Our starting design is a nanobody modelled against a cupin-superfamily mannose-6-phosphate isomerase from Thiohalomonas denitrificans. The structures and binding effects that follow are computed rather than measured, and may be mistaken.

The target sequence: MRTYTIMPENGFHVLGKSDRSEAATMVLEAGETTGGADNRHSGSDQWLYVLQGSGEATVGDASVGLTPGMLLLIEAGETHQVSASPDGPLQTLNFYAPPAY

The starting nanobody: QVQLVESGGGLVQSGDSLRLSCTASGRTNSIVIVGWYRQAPGKRRELVADIYSDGSTDYADSVKGRFTISRDNTKDTVYLQMNSLKPEDTAVYYCNAEDGFSEEDYWGKGTQVTVSS

Predicted starting complex, target first:
Amino acid sequence: MRTYTIMPENGFHVLGKSDRSEAATMVLEAGETTGGADNRHSGSDQWLYVLQGSGEATVGDASVGLTPGMLLLIEAGETHQVSASPDGPLQTLNFYAPPAY
Amino acid sequence: QVQLVESGGGLVQSGDSLRLSCTASGRTNSIVIVGWYRQAPGKRRELVADIYSDGSTDYADSVKGRFTISRDNTKDTVYLQMNSLKPEDTAVYYCNAEDGFSEEDYWGKGTQVTVSS
Repeated sequence: MRTYTIMPENGFHVLGKSDRSEAATMVLEAGETTGGADNRHSGSDQWLYVLQGSGEATVGDASVGLTPGMLLLIEAGETHQVSASPDGPLQTLNFYAPPAY
Repeated sequence: QVQLVESGGGLVQSGDSLRLSCTASGRTNSIVIVGWYRQAPGKRRELVADIYSDGSTDYADSVKGRFTISRDNTKDTVYLQMNSLKPEDTAVYYCNAEDGFSEEDYWGKGTQVTVSS
């Protein structure tokens, strides 16, 4: 059994992984955006849970506003981009199946 | 953006040691995996060693027991200690970093290692 204390820090931090899944925190500074328009995880699903803050996710051609408590699934191969609101950081907890990193 | 700069390459004799350094600058707080790759003339680029954010490591079979990858987070620097060098280790060695914010990798320009008999 392994336990992890979630202490979100700016950037991307892997908490731990097994052969089948991986957990990480991702904290975007105000106005910061992930990747480019072609960003994707070709081999892994990504579950993104919003811990705090707000922002926007674009997956393929669809967009959704992000608020605390939302859980978003980004399936393997889907293009995506996540942005923090200009008003503050966006803190997320992410799971990848299988591990992406 | 992240930039990677390798150093420590050179010309050495069989059996010698070298230590390569890869220093990252820019937005380094999103880097999750750092690796060393090498490419000999006429060959494909091959993985030599990886170090993961949790400190775990992987090595190519051809270098196990001779090479050690390590990291100093206070300097944003990853090292490759190369012991018992052989002529077949001759290659350009490239640092690679994987970013958790995107699937795209960052690559250094490479450093030449030449091992003579």

Numbering runs sequentially along each chain, with no antibody scheme. In the binder's CDR1, R27 forms a salt bridge with target E32, N29 lies along target N10, G11 and F12, and V32 rests on target F12, V14 and Y101. That tyrosine also meets the binder's I33, Y52 of CDR2 and the backbone of G100 in CDR3. Further along CDR3, F101 sits against target G11, F12, M26 and L28, while E103 reaches the target stretch from N39 to S42. Every substitution is in the binder, and the starting design is our first running best.

Grafting G100P onto the running best is predicted to loosen its grip sharply. The glycine's backbone hydrogen-bonds to target Y101, whereas the proline variant cannot be placed reliably on the target. Proline adds bulk and restricts the backbone, and this loop probably needs glycine's smallness or flexibility.

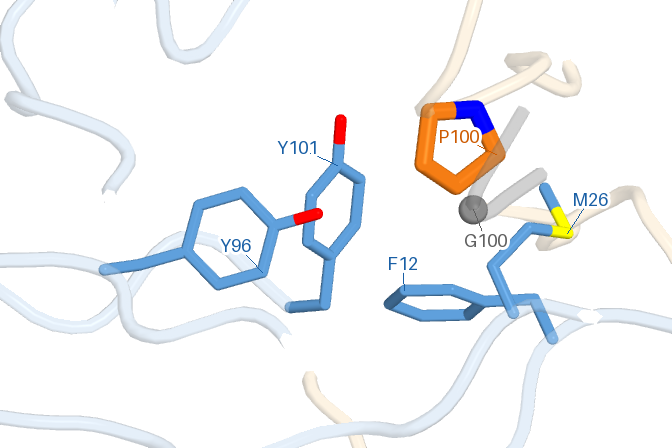
G100P near target F12, M26, Y96 and Y101, with the old side chain in gray, the new one in orange and target residues in blue. The close-ups each come from a single predicted structure, whose polar contacts are dashed; the text follows the consensus of the predictions, so the two can differ.

Engineered into the running best, S30F/V32M/F101Y greatly weakens predicted binding. No trustworthy pose emerges. All three side chains grow, and all three originals lie by target F12, so crowding is plausible, though no single substitution can be blamed.

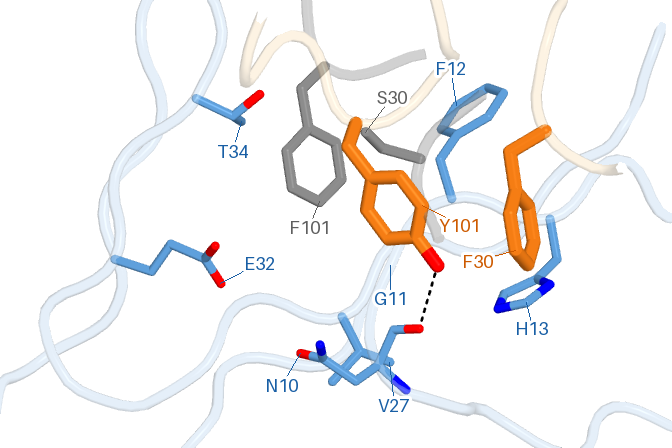
F101Y and S30F with target G11, F12, H13, E32 and T34.

In the next trial, S53Q/S102N appears to boost predicted binding. Both serines only graze the target. The longer Q53 hydrogen-bonds to the backbone of target F12 and V14, and N102 both touches target G35 and bonds to its backbone. Amides suit exposed backbone because they can donate and accept hydrogen bonds. Either could be responsible, and both enter the running best.

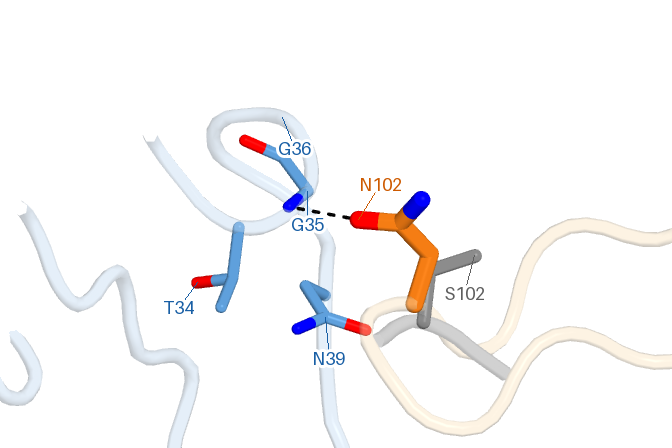
S102N beside target T34, G35, G36 and N39.

What N29G/N102G produces is weaker predicted binding. G29 keeps the backbone-to-backbone bond with target F12 but loses the bond to target N10 and the contact with G11. G102 gives up the hydrogen bond to target G35. Removing these side chains, and perhaps making both loops floppier, would account for the decline.

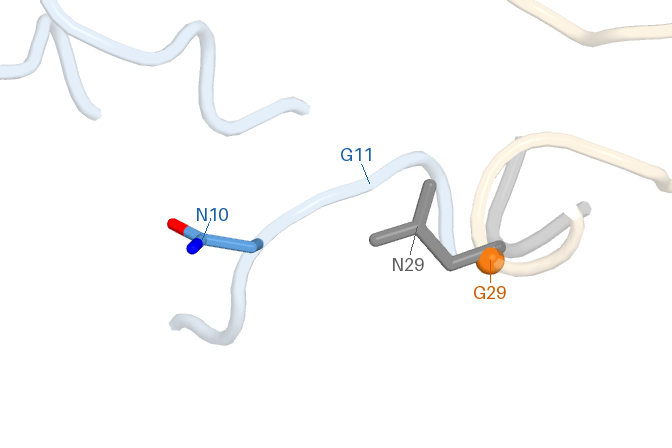
N29G next to target N10 and G11.

With R27G/G100E, the binder is predicted to bind far less avidly, and the model finds no convincing pose. The pair removes the arginine that bridges to target E32 and puts a charged side chain where glycine sits against target Y101. Either could be enough.

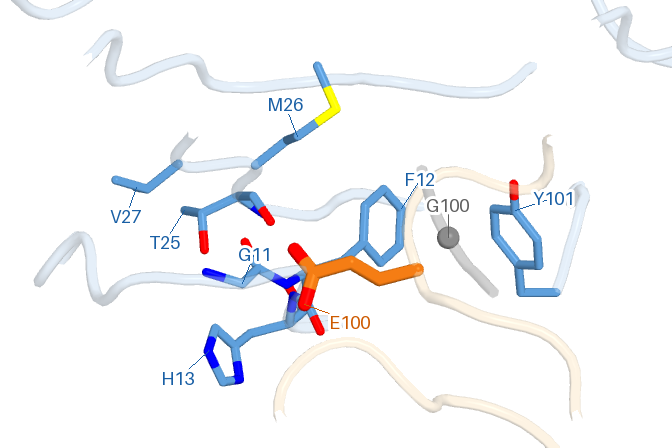
G100E, with the variant overlaid on the earlier pose, among target F12, M26 and Y101.

Grafting F101I onto the running best leaves its predicted grip about the same. Isoleucine covers the same target residues as phenylalanine: G11, F12, M26, L28 and T34. Backbone bonds to target N39 and Y101 disappear, while the binder's E103 gains a bond to target H80. This largely greasy patch evidently does not require an aromatic ring, but the running best keeps F101.

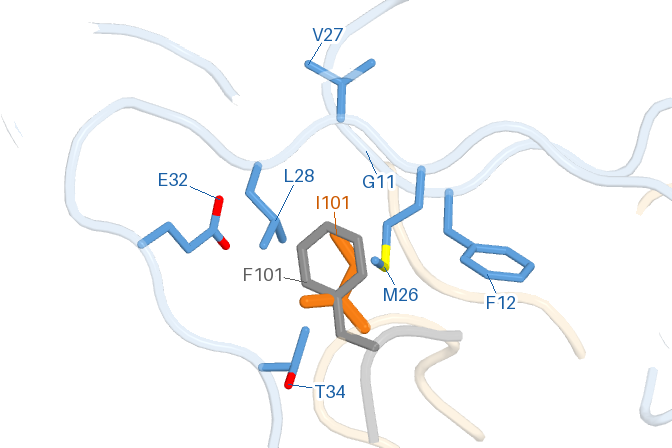
F101I against target G11, F12, M26, L28 and T34.

Introduced alone, Y52R tightens predicted binding. The contacts do not explain why: tyrosine's packing on target Y101 is lost, and the arginine sits near target K17, another positive charge. R52 nevertheless joins the running best.

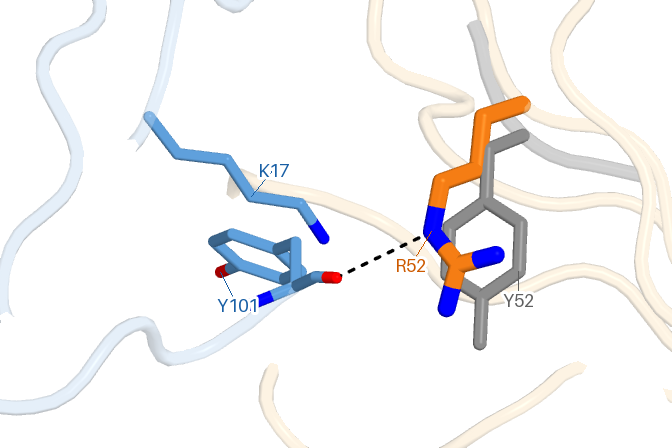
Y52R with target K17 and Y101.

The combination R52H/Q53S/N102S appears to compromise binding in the model. H52 hydrogen-bonds to target K17 and the backbone of target Y101, which looks attractive. But the restored serines hardly reach the target, giving up Q53's bonds to target F12 and V14 and N102's contact with target G35. Those losses may outweigh anything histidine adds.

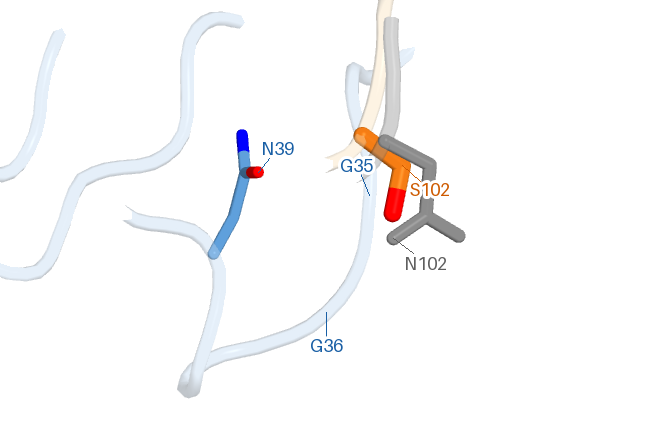
N102S beside target G35, G36 and N39.

What D99G/E103Q yields is much weaker predicted binding. Position 99 just brushes target Y101 before and after. E103 lies against target N39, R40 and H41, whereas Q103 holds no lasting contact. The negative charge may matter near that arginine and histidine, although glycine at 99 could also unsettle CDR3.

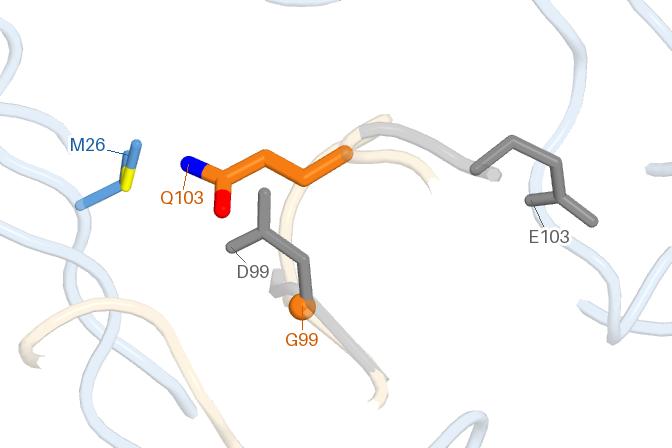
E103Q and D99G, with the old binder overlaid on the new pose, and target M26.

With S30D/D99Q/F101L, the binder is expected to bind far less avidly. D30 gains a bond to the backbone of target F12 but brings a negative charge close to target E32. Q99 remains peripheral. L101 keeps target F12 and M26, yet leaves G11, L28 and T34 for Y96. Charge repulsion and a differently seated CDR3 are both candidate causes.

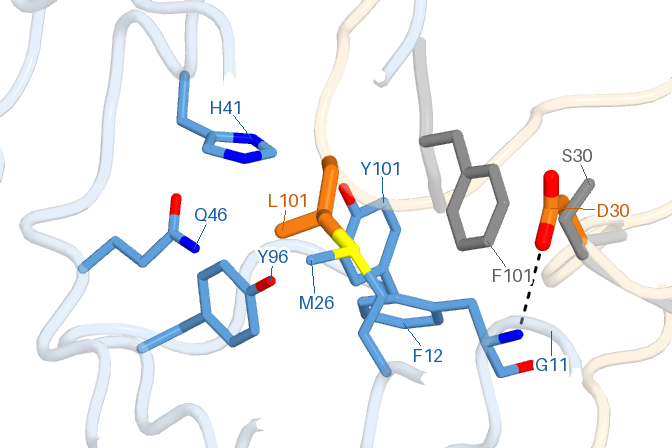
F101L and S30D with target G11, F12, M26, Y96 and Y101.

Grafting G100T/N102F onto the running best loosens its modelled grip considerably. T100 presses on target F12 and Y101, F102 scarcely meets target G35, and the whole pose moves. The binder's D54 finds a salt bridge with target K17, but its F101 loses target F12 and its I33 loses target Y101. A side chain at 100 may be prying its neighbours away, though the phenylalanine could contribute.

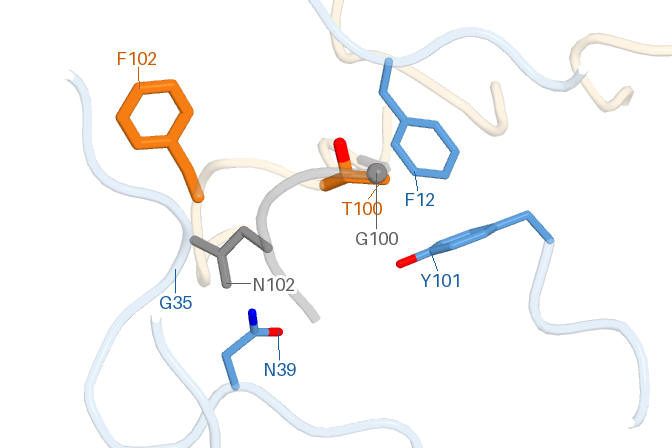
G100T and N102F with target F12, G35, N39 and Y101.

Engineered into the running best, D99F weakens predicted binding. The ring makes no more contact with target Y101 than aspartate does. Elsewhere, the binder's G100 loses its bond to that tyrosine, and its F101 trades target G11 for G35 and Q46. The effect seems indirect, perhaps through the shape of CDR3.

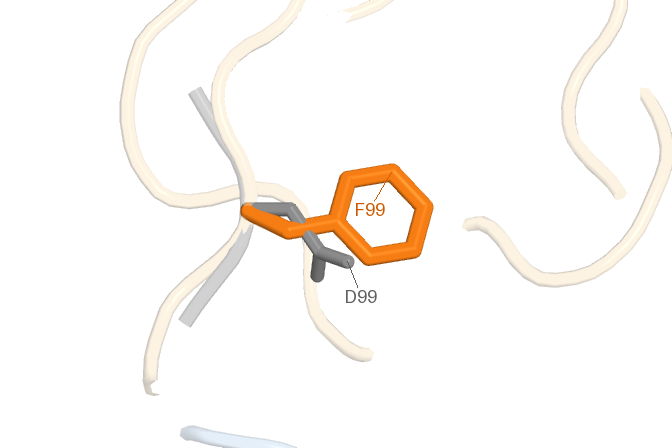
D99F, with no target residue near enough to be drawn.

In the calculations, R27I/N29Y/V32A appears to compromise binding severely. I27 cannot replace the salt bridge to target E32, and the smaller A32 no longer reaches target V14. Y29 still engages target N10, G11 and F12, so positions 27 and 32 are the more obvious suspects, though none is tested alone here.

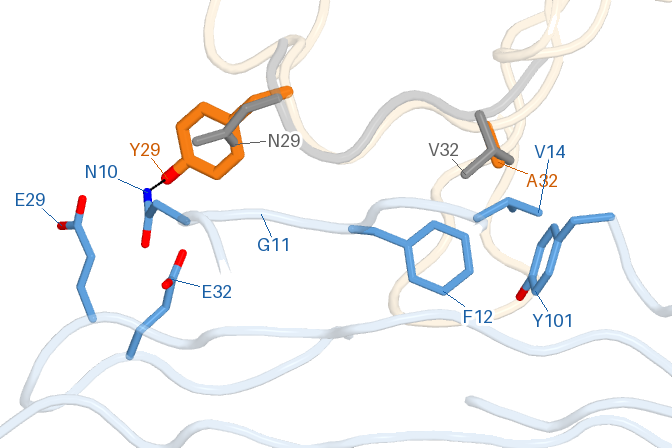
N29Y and V32A with target N10, G11, F12, V14 and Y101.

What V32L gives is much weaker predicted binding. Leucine touches the same target F12, V14 and Y101 as valine, but the binder's neighbouring I33 comes off target Y101. One extra carbon and a different branch point apparently spoil a close fit, so being hydrophobic is not enough here.

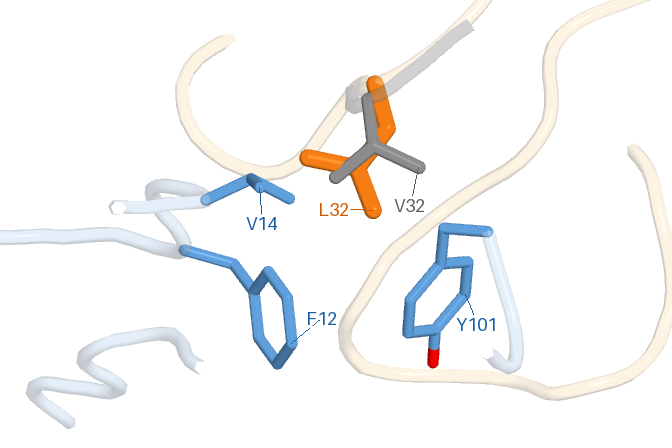
V32L against target F12, V14 and Y101.

With R27E, the binder is predicted to bind less avidly. The salt bridge with target E32 goes, and the glutamate finds no stable partner. The binder's N29 also loses target G11, and its E103 loses target R40. With target E29 and E32 both nearby, this acidic corner probably prefers a positive side chain.

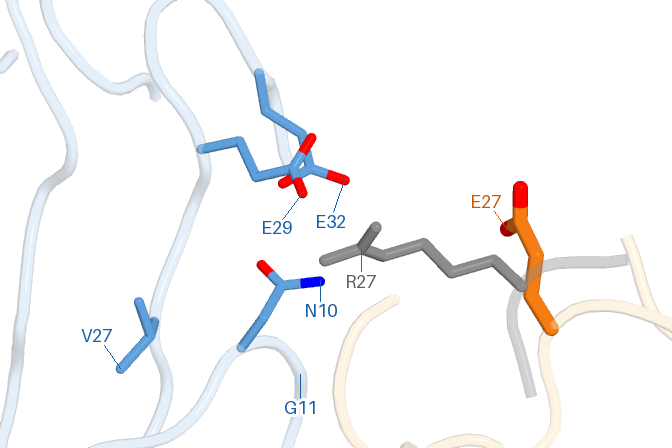
R27E near target N10, V27, E29 and E32.

Grafting R52Y/D99S onto the running best improves its predicted grip. Y52 returns to target Y101, ending the like-charge encounter with target K17, and the binder's R27 adds contacts with target N10, V27 and E29. Both substitutions are kept. This design differs from the earlier S53Q/S102N design only by D99S and is predicted to bind better, which points to the serine. S99 makes little contact itself, so a small polar residue may simply suit the loop.

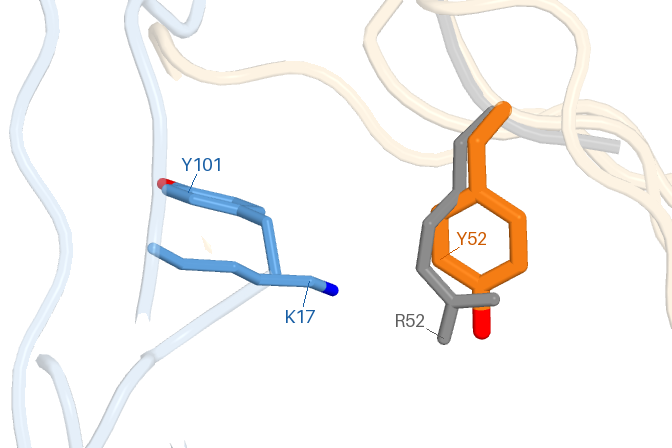
R52Y with target K17 and Y101.

Introduced together, G100M/E103H greatly weakens predicted binding, leaving no dependable pose. Methionine adds bulk beside target Y101, and histidine removes the acid next to target N39 and R40. Both echo earlier losses at these positions, and their effects cannot be separated.

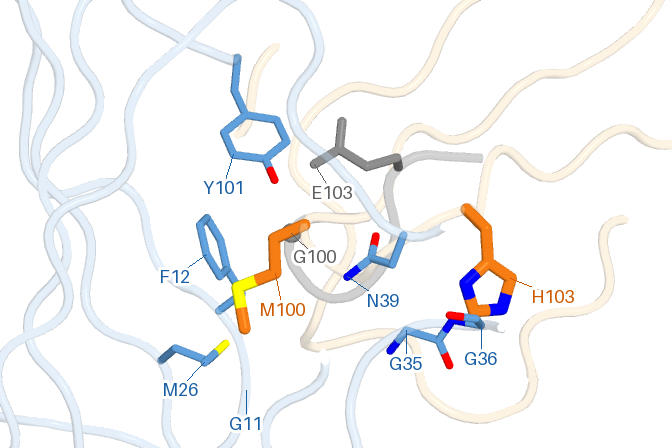
G100M and E103H, with the variant overlaid on the earlier pose, near target F12, M26, N39 and Y101.

According to the model, E98I/F101I/N102T appears to boost binding. I101 holds target G11, F12, M26 and L28 and adds T34, and the binder's E103 again bonds to target H80. I98 only skims target Y101, while T102 gives up the bond to target G35. Since F101I alone was roughly neutral earlier, the gain may come from its companions or the combination; the contacts do not settle it. All three carry forward.

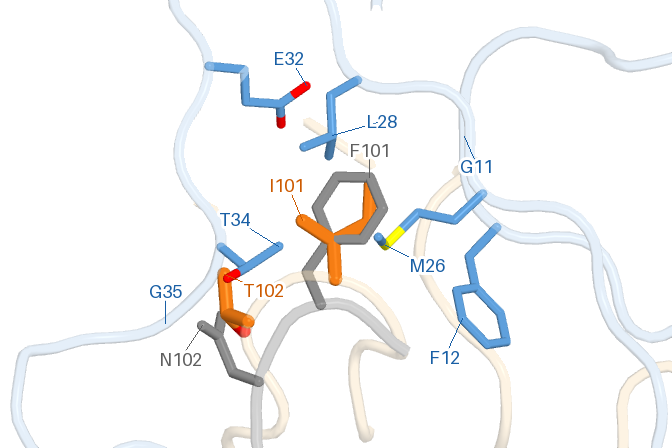
F101I and N102T with target F12, M26, L28, T34 and G35.

What S30G/Q53K/I101V produces is far weaker predicted binding, with no credible pose. Glycine may slacken CDR1, lysine cannot reproduce glutamine's pattern of hydrogen bonding to target F12 and V14, and valine offers less surface to target M26 and L28. The damage could come from any of them.

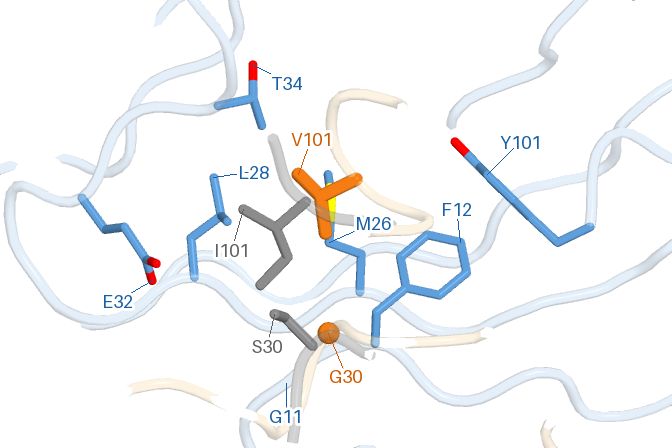
I101V and S30G, with the variant overlaid on the earlier pose, near target F12, M26, L28 and T34.

The best design overall is therefore the one carrying S53Q/E98I/D99S/F101I/N102T. It is predicted to bind far better than the start, with a confidently modelled interface.

Its sequence: QVQLVESGGGLVQSGDSLRLSCTASGRTNSIVIVGWYRQAPGKRRELVADIYQDGSTDYADSVKGRFTISRDNTKDTVYLQMNSLKPEDTAVYYCNAISGITEEDYWGKGTQVTVSS

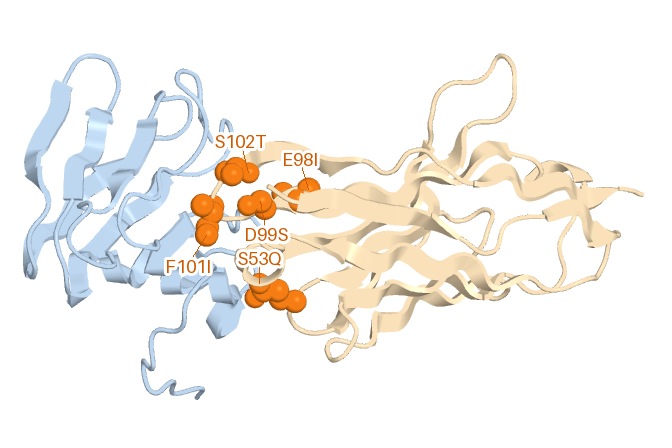
The final complex, with the target in pale blue, the binder in pale orange and side chains that differ from the start as orange spheres.

The predictions favor a binder that fits closely around target F12 and Y101. That means valine at binder position 32, supported by I33, and isoleucine or phenylalanine at 101 to cover target G11, F12, M26 and L28. Around this core they favor a positive R27 facing target E32, N29 and Q53 bonding to the target's backbone, and an acidic E103 near target N39 and H80. Position 52 accepts tyrosine or arginine. Serine is preferred at 99, while I98 and T102 have support only as part of a combination.

The predictions argue against leucine at 32, a bulky ring at 99 and a negative charge at 27. Every variant that replaces G100 or E103 also fares much worse, although only G100P tests either position alone. New contacts are no guarantee of better predicted binding, so check whether a substitution leaves its neighbours seated on the target.